# Fitting a nanobody to a helix-and-loop site on a DinB-like protein

How can one binder satisfy both charged helices and an irregular loop? On this DinB-like domain-containing protein from Pedobacter, the helices offered carboxylates that are costly to remove from water, while the loop mixed oily side chains with exposed backbone. All structures and outcomes here were predicted by computer, with no experimental check.

Target sequence: MIDFANELRKAYNTDAWHGNNVSTVIASVKVAQAFARPISDAHSIAELVLHLSSWTEEVISRLSGNLPKEPRNGGWPVPFNETEEYWKAIVTEFSQVNEDLLILVKQFSEYQWRAKLFTGPIPTALLSHFELLNGLIQHHAYHAGQIALLSKFKNHE

Starting nanobody (VHH): QVQLQESGGGLVQPGGSLRLSCAASGRVSSRNDMSWFRQAPGKEREFVAVASTSYIGTFYADSVQGRFTVSRDDAKNTVYLQMNSLKPEDTAVYYCAIQVYERGGRGKFYWGQGTQVTVSA

In silico complex, binder last:
Amino acid sequence: MIDFANELRKAYNTDAWHGNNVSTVIASVKVAQAFARPISDAHSIAELVLHLSSWTEEVISRLSGNLPKEPRNGGWPVPFNETEEYWKAIVTEFSQVNEDLLILVKQFSEYQWRAKLFTGPIPTALLSHFELLNGLIQHHAYHAGQIALLSKFKNHE
Amino acid sequence: QVQLQESGGGLVQPGGSLRLSCAASGRVSSRNDMSWFRQAPGKEREFVAVASTSYIGTFYADSVQGRFTVSRDDAKNTVYLQMNSLKPEDTAVYYCAIQVYERGGRGKFYWGQGTQVTVSA
């Protein structure tokens, strides 16, 4: 069976197959870049990282046996301010929530990984624990690409 | 639909204390971050503090760090701001805010009517 905890760690902060893991991409971001919105119809980098943390929290809740709910602040939290201290707090939150997820799932047996979850209205959306986690792994990589691209815009402070 | 009701403002002397309250009703839960902002005469509204159940927890503007404490009572959907060691520059209208999501968009702040805090020298 695939080691899904290790696959999450690859996407999160180790050797992702596609290149830079999401943590490495976030670490390259300057504070001024984090809050800028250089593409008017797109989210800022800070909004993307908050979004990742919010969905990771919800995945923890579902894998812990809770019914699906909207993520904290609807999944797209808006920054309260644009300070370096707050950016550091956002990055720290992202790391803390991912480490908690890893702690939760590294003890899962093959039976637990294959077990189905209540993921939506009965009976249309049953996922295994591993399918839900794999979805989050894909979500991390998806937004890491967006963050990497946005980080190429220069800010003129 | 969300409604916010602030209370606890008033007139105090420098060095004094006040405790603000804000009760939220409507489509809200402990998963919605609640925060305090303030607006001094002739200035733009500025962030003061947030109470969250996330890993960030509480977070404060530099100007109030160590003097103000934000807390929540989730059973009552109420956020508090304990303001100690008040200074004349803390004089402002204090607003409670809650962030609510609209599907497909950024989160949106809903605001209370505000409560006046005056610190007179």
């Amino acid at each position: 069976m695939i080691d899904f905890a290790n696959e999450l760690r690859k996407a999160y902060n180790t050797d992702a197959w596609h290149g830079n893991n999401v943590s490495t991409v976030i670490a390259s971001v300057k504070v001024a870049q984090a809050f800028a919105r250089p593409i008017s119809d797109a989210h800022s980098i800070a909004e993307l990282v908050l979004h990742l943390s919010s969905w990771t929290e919800e995945v923890i809740s579902r894998l812990s046996g809770n019914l699906p709910k909207e993520p904290r602040n609807g999944g797209w939290p808006v920054p309260f301010n644009e300070t370096e201290e707050y950016w550091k707090a956002i990055v720290t939150e992202f790391s803390q929530v991912n480490e908690d997820l890893l702690i939760l799932v590294k003890q899962f047996s093959e039976y637990q990984w294959r077990a189905k979850l209540f993921t939506g209205p009965i009976p249309t959306a049953l996922l295994s624990h591993f399918e839900l986690l794999n979805g989050l792994i894909q979500h991390h990589a998806y937004h890491a690409g967006q963050i990497a691209l946005l980080s190429k815009f220069k800010n003129h402070e | 639909q969300v409604q916010l009701q602030e209370s606890g403002g008033g007139l105090v002397q420098p060095g004094g204390s006040l405790r603000l309250s804000c009760a939220a009703s409507g489509r809200v839960s402990s998963r919605n971050d609640m925060s305090w902002f303030r607006q001094a005469p002739g200035k733009e509204r500025e962030f003061v503090a947030v109470a969250s159940t996330s890993y960030i927890g509480t977070f404060y503007a530099d100007s109030v760090q160590g003097r103000f404490t934000v807390s929540r009572d989730d059973a009552k959907n109420t956020v508090y701001l304990q303001m100690n060691s008040l200074k004349p520059e803390d004089t402002a209208v204090y607003y409670c805010a809650i962030q609510v999501y609209e599907r497909g968009g950024r989160g949106k702040f809903y605001w209370g009517q505000g409560t006046q805090v005056t610190v007179s020298a």

Numbering runs sequentially along each chain, not by an antibody scheme. Every mutation was in the binder, and each mutant was compared with the baseline, the best design up to that point.

## 1. Positions 56, 101 and 107

Serine went in place of Ile56, methionine in place of Tyr101 and leucine in place of Gly107. On the target, Ile56 had touched Ala89 and Glu93, Tyr101 had touched Asn73 and Gly74, and Gly107 had hydrogen-bonded backbone to backbone with Trp76.

Carrying these mutations, the modelled complex appeared far less stable than the baseline. No reliable binding geometry emerged, so the cause could not be traced.

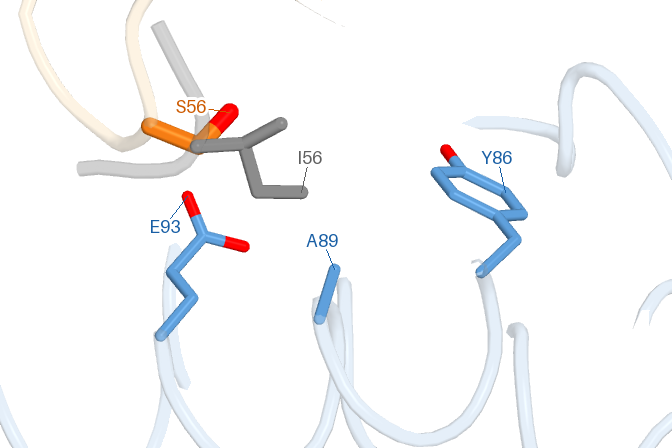
Serine in place of Ile56, overlaid on the baseline pose near target Tyr86, Ala89 and Glu93, with the old side chain gray, the new one orange and target residues blue. Throughout, dashed lines are the polar contacts of just the one model drawn; the text counts only contacts that most of the models share.

## 2. Positions 101, 106 and 107

Histidine replaced Tyr101, and phenylalanine replaced both Arg106 and Gly107. Arg106 had formed a salt bridge with target Glu47 and touched target Arg37 and Val78.

These substitutions sharply reduced predicted affinity, leaving the binder's position uncertain. The missing charge or crowding beside the target loop may have contributed.

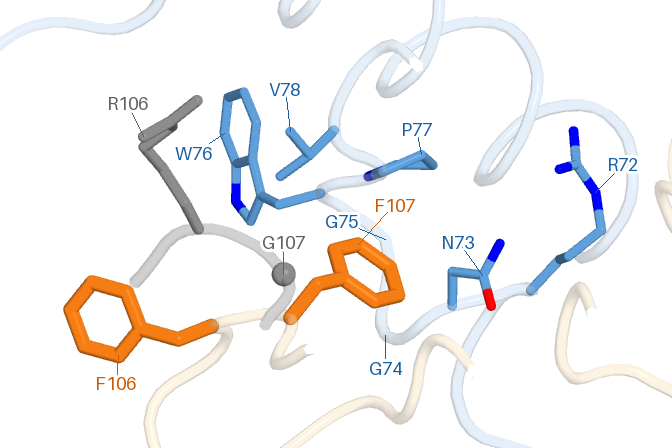
Phenylalanines in place of Arg106 and Gly107, overlaid on the baseline pose beside target Arg72 through Val78.

## 3. Positions 55 and 101

This mutant had arginine in place of Tyr55 and phenylalanine in place of Tyr101. Tyr55 had lain against target Glu93, Gln96 and Val97 and hydrogen-bonded to target Asp100.

Once these mutations were introduced, the predicted interaction strengthened greatly, and the mutant became the baseline. Arg55 formed salt bridges with target Glu57 and Asp100 while preserving the packing along the helix. Phe101 extended its contacts to target Trp76 and Pro77, although the binder's Asp33 and Ser54 lost hydrogen bonds. Charge pairing and broader ring packing plausibly helped, but their shares could not be separated.

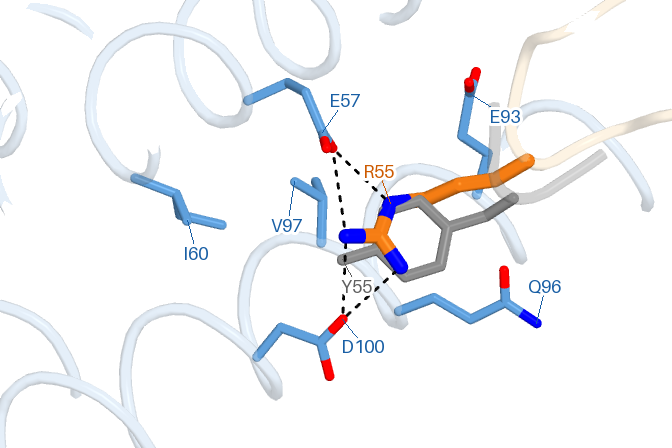
Arginine in place of Tyr55, with target Glu57, Glu93, Gln96, Val97 and Asp100.

## 4. Positions 101 and 106

Tyrosine returned in place of Phe101, and phenylalanine replaced Arg106, which had paired with target Glu47 and touched target His43 and Val78.

With these included, the binder was expected to underperform the baseline. Tyr101 hydrogen-bonded to the backbone of target Asn73 but left target Trp76. Phe106 rested on target His43 and Trp76, and the binder's Gly105 gained backbone hydrogen bonds. These gains apparently did not repay the losses, including the salt bridge.

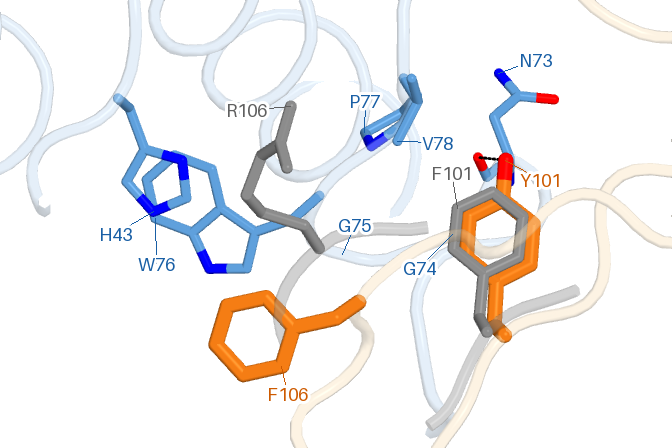
Tyrosine in place of Phe101 and phenylalanine in place of Arg106, with target His43 and Asn73 through Val78.

## 5. Positions 55, 104 and 107

Tryptophan replaced the salt-bridging Arg55, phenylalanine replaced Gly104, and serine replaced Gly107. Gly104 had only grazed target Trp76.

The resulting complex was predicted to be far looser than the baseline, with no dependable pose. Tryptophan cannot balance an acid's charge, and replacing glycines may have distorted the binder's CDR3 loop.

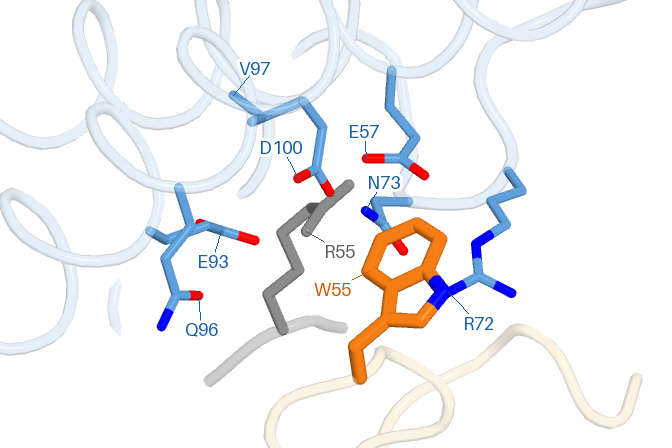
Tryptophan in place of Arg55, overlaid on the baseline pose near target Glu57, Glu93 and Asp100.

## 6. Positions 50, 101 and 109

Leucine went in place of Val50, isoleucine in place of Phe101 and aspartate in place of Phe109. Val50 and Phe109 had both pressed against target Phe80, and Phe109 also met target Val78.

Introduced together, they severely compromised predicted affinity, and the binder found no clear placement. Putting a carboxylate against oily side chains was one plausible cost.

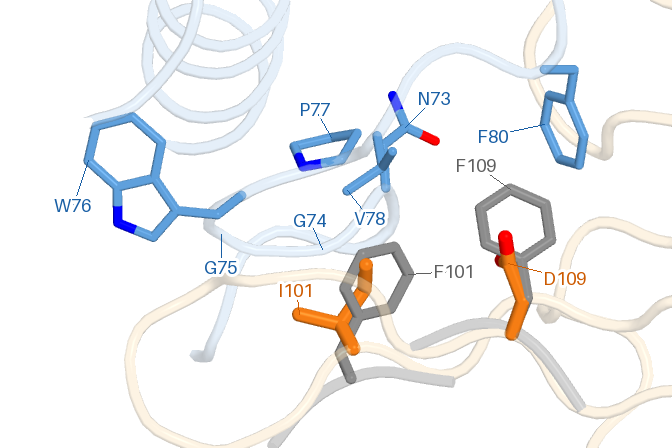
Isoleucine in place of Phe101 and aspartate in place of Phe109, overlaid on the baseline pose near target Trp76, Pro77, Val78 and Phe80.

## 7. Positions 33 and 55

Asparagine replaced Asp33, which had touched target Phe80, and leucine replaced Arg55, the partner of target Glu57 and Asp100.

Carrying this pair, the modelled complex appeared much less stable. Asn33 kept its contact and Leu55 still packed on target Gln96 and Val97, but the salt bridges vanished. New hydrogen bonds to target Asn73 and Glu93 seemed a poor exchange for charge pairing.

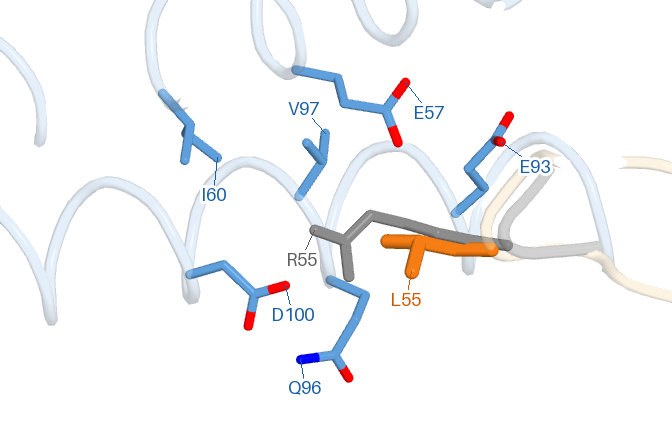
Leucine in place of Arg55, with target Glu57, Gln96, Val97 and Asp100.

## 8. Positions 31, 55 and 107

Lysine replaced both Arg31 and Arg55, and isoleucine replaced Gly107. Arg31 had leaned on target Arg72.

These substitutions greatly reduced predicted affinity, and no trustworthy pose remained. Lysine retains the charge but lacks arginine's broad hydrogen-bonding tip. With Gly107 also changed, however, lysine itself could not be judged.

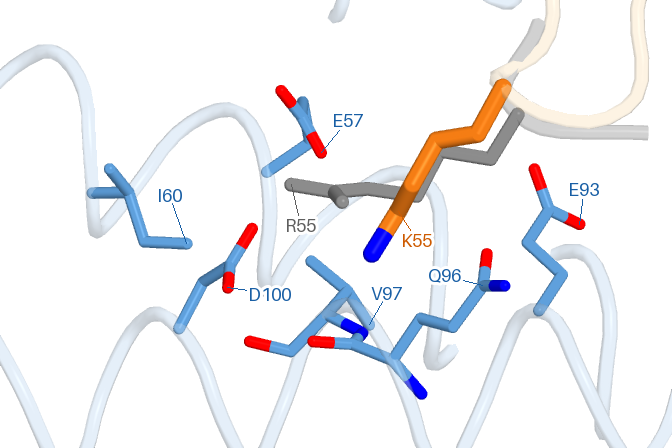
Lysine in place of Arg55, overlaid on the baseline pose near target Glu57, Glu93 and Asp100.

## 9. Positions 53 and 104

This mutant had valine in place of Thr53 and glutamate in place of Gly104. Thr53 had brushed target Arg72 and Asn73, and Gly104 target Trp76.

Once they were introduced, the predicted interaction weakened. Val53 stayed peripheral, Glu104 found no lasting partner, and the binder's Phe101 slipped off target Trp76. CDR3 may have shifted, though the contacts explained little.

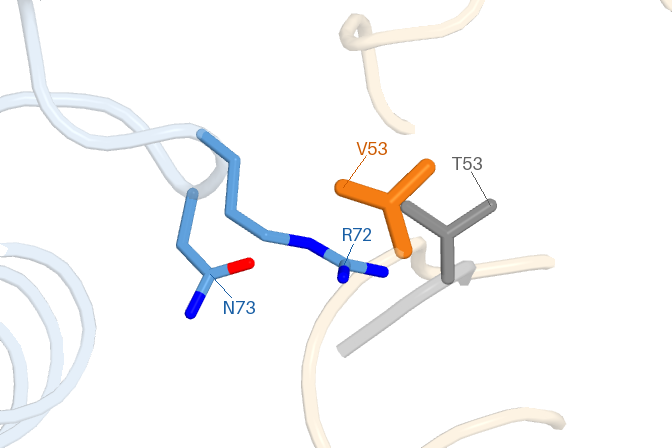
Valine in place of Thr53, with target Arg72 and Asn73.

## 10. Positions 35, 55 and 99

Valine replaced both Ser35 and Gln99, and histidine replaced Arg55. Ser35 had touched target Phe80, while Gln99 had hydrogen-bonded to the backbone of target Val78.

With these included, the binder was expected to fall far short of the baseline, and its pose was unresolved. Valine's side chain cannot hydrogen-bond and histidine is mostly uncharged, so missing polar contacts were a plausible cause.

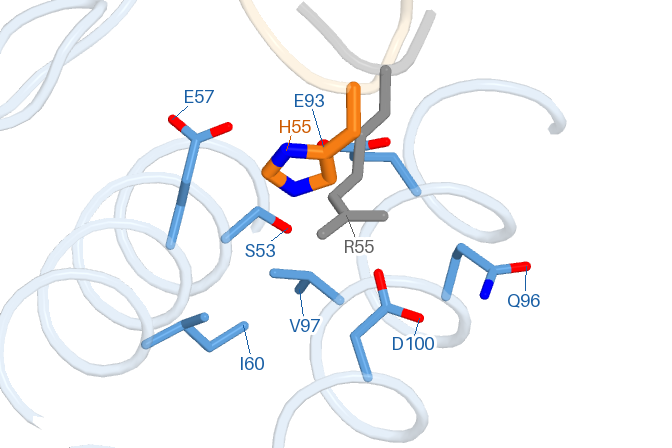
Histidine in place of Arg55, with target Glu57, Glu93 and Asp100.

## 11. Positions 33 and 101

Threonine went in place of Asp33, beside target Phe80, and tryptophan in place of Phe101, which had spanned target Asn73, Gly74, Trp76 and Pro77.

This complex was predicted to be looser than the baseline. Thr33 kept its contact, though the binder's Phe37 left target Phe80. Trp101 reached only target Asn73 and Gly74, suggesting that the larger ring fitted less well.

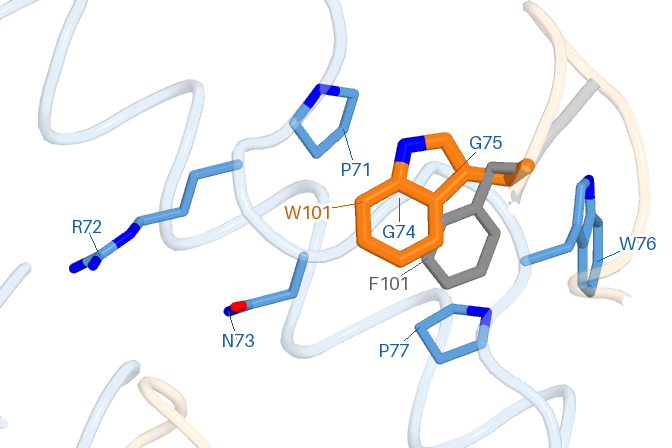
Tryptophan in place of Phe101, with target Pro71 through Pro77.

## 12. Positions 31, 53 and 105

Serine replaced Arg31, lysine replaced Thr53, and glutamate replaced Gly105. Arg31 had rested on target Arg72, while the other two had barely reached the target.

Introduced together, they improved predicted affinity, and the mutant became the baseline. Lys53 made a backbone hydrogen bond with target Arg72, and the binder's Arg103 met target Glu70. Ser31 and Glu105 remained marginal, and the binder's Arg55 lost its bridge to target Glu57. Removing an arginine beside target Arg72 may have eased repulsion, but no mutation was tested alone.

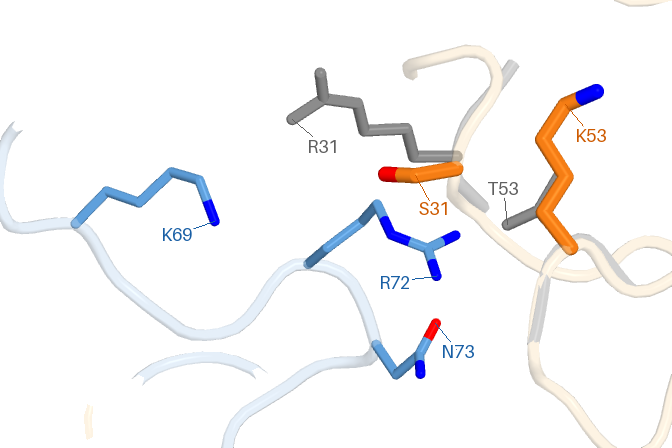
Lysine in place of Thr53 and serine in place of Arg31, with target Lys69, Arg72 and Asn73.

## 13. Positions 101 and 104

Leucine replaced Phe101, which had lain across the target loop, and proline replaced Gly104, at the edge of target Trp76.

Carrying these, the modelled complex appeared far less stable and had no well-defined arrangement. Leucine lacks a flat ring and proline restricts the backbone, so either might have spoiled the fit.

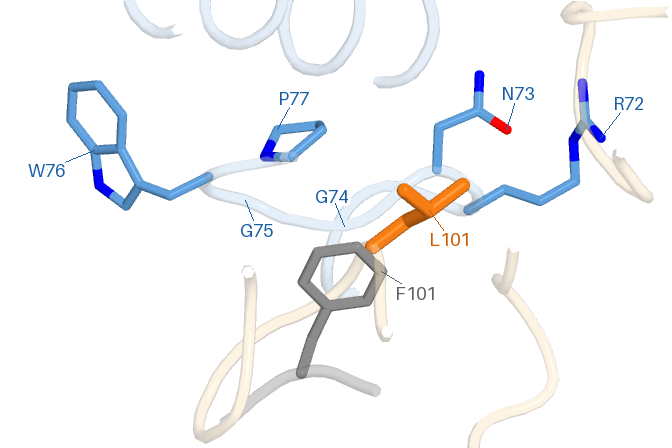
Leucine in place of Phe101, overlaid on the baseline pose beside target Arg72 through Pro77.

## 14. Positions 31, 33 and 103

Aspartate went in place of Ser31, proline in place of Asp33 and alanine in place of Arg103. Ser31 had skimmed target Arg72, Asp33 had touched target Phe80, and Arg103 had formed a salt bridge with target Glu70.

These substitutions enhanced predicted affinity and were carried into the baseline. Asp31 paired with target Arg72, and the binder's Arg55 regained target Glu57. Pro33 and Ala103 kept their predecessors' packing. The new charge pairs and a less polar neighbor for target Phe80 may have outweighed the lost Glu70 bridge and the binder's Lys53 now sitting near target Arg72's like charge.

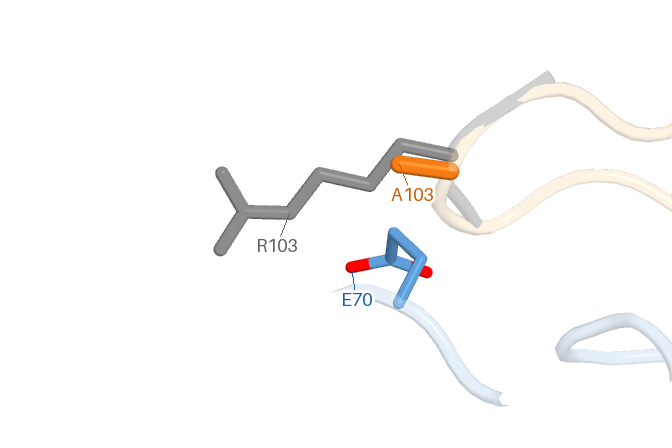
Alanine in place of Arg103, with target Glu70.

## 15. Positions 33, 54 and 101

Valine replaced Pro33, tyrosine replaced Ser54, and asparagine replaced Phe101. On the target, Pro33 had touched Phe80, Ser54 had grazed Asn73 and Glu93, and Phe101 had covered Asn73, Gly74 and Pro77.

Once these were introduced, the predicted interaction weakened sharply. Val33 kept its contact and Tyr54 met target Arg72, but the binder's Asp31 lost its salt bridge. Asn101 touched only target Gly74. Lost ring packing and charge pairing probably both mattered.

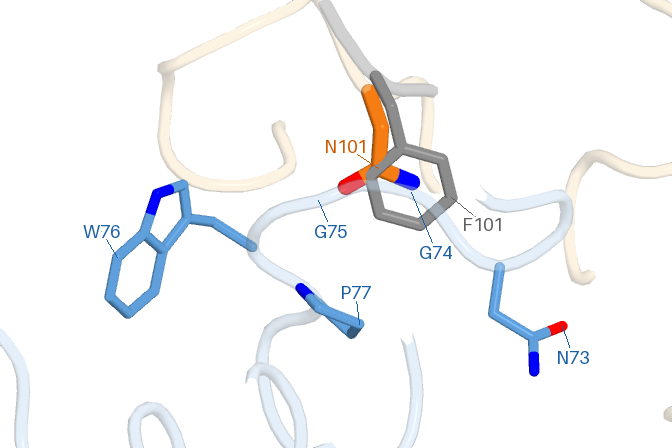
Asparagine in place of Phe101, with target Asn73 through Pro77.

## 16. Positions 55 and 99

This mutant had asparagine in place of Arg55, which had bridged target Glu57 and Asp100, and leucine in place of Gln99, which had bonded to target Val78.

With these included, the binder was expected to trail the baseline badly, and it could not be placed reliably. Short, neutral asparagine and nonpolar leucine presumably could not reproduce those bonds.

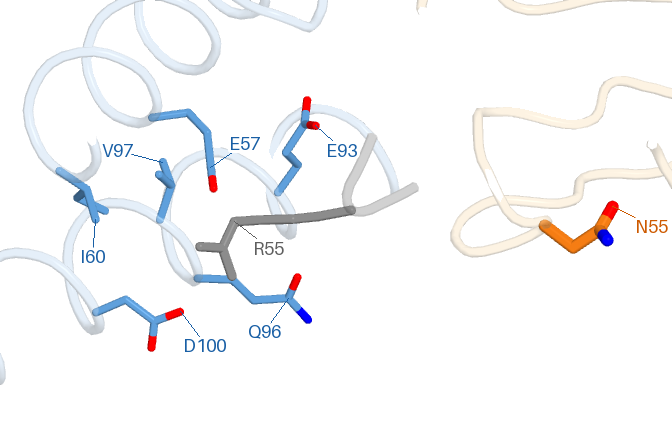
Asparagine in place of Arg55, overlaid on the baseline pose near target Glu57, Glu93 and Asp100.

## 17. Positions 99 and 107

Alanine replaced Gln99 and methionine replaced Gly107. Both old residues had hydrogen-bonded to the target's backbone, at Val78 and Trp76 respectively.

The complex was predicted to be far looser, with no credible pose. Alanine cannot supply glutamine's bond. Methionine retains the backbone groups, so any cost at 107 more likely came from bulk or backbone shape.

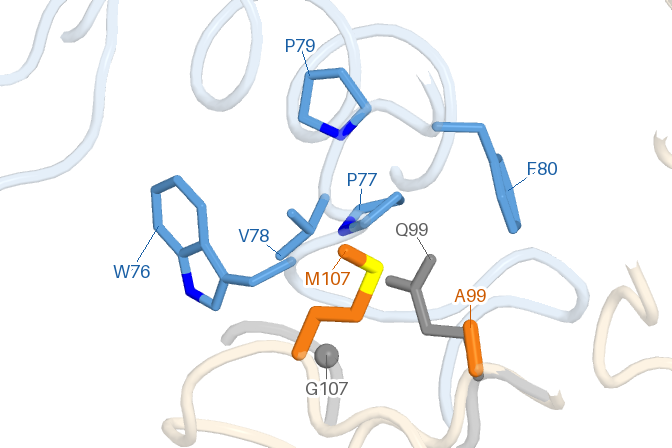
Alanine in place of Gln99 and methionine in place of Gly107, overlaid on the baseline pose beside target Trp76 through Phe80.

## The resulting design

The best design was mutant 14, with a confidently modelled interface and far better predicted binding than the start. It carried Asp31, Pro33, Lys53, Arg55, Phe101, Ala103 and Glu105.

Final sequence: QVQLQESGGGLVQPGGSLRLSCAASGRVSSDNPMSWFRQAPGKEREFVAVASKSRIGTFYADSVQGRFTVSRDDAKNTVYLQMNSLKPEDTAVYYCAIQVFEAGERGKFYWGQGTQVTVSA

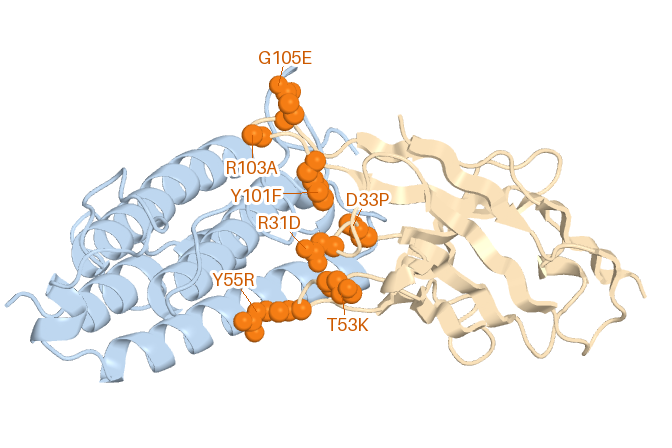
The whole final complex, with the target pale blue, the binder pale orange and side chains that differ from the start as orange spheres.

## What the target wants from a binder

Because mutations always came in groups, these preferences are inferences. On the helices, the predictions favored arginine at binder position 55, reaching target Glu57 and Asp100, with the binder's Ile56 and Phe59 packed around target Tyr86 and Ala89. They also favored keeping the binder's Arg106 opposite target Glu47 and placing aspartate at 31 opposite target Arg72.

Along the target loop, they favored phenylalanine at binder position 101, glutamine at 99 to bond with the backbone, and glycine at 107. Target Phe80 was best served by a largely nonpolar cradle of the binder's Pro33, Ser35, Phe47, Val50 and Phe109.

Every mutant that replaced Arg55, Gln99, Phe101, Gly104 or Gly107 fared worse, so the predictions favored leaving these alone and avoiding a charge at 109. The room for change lay mainly at the rim, at binder positions 31, 53, 103 and 105.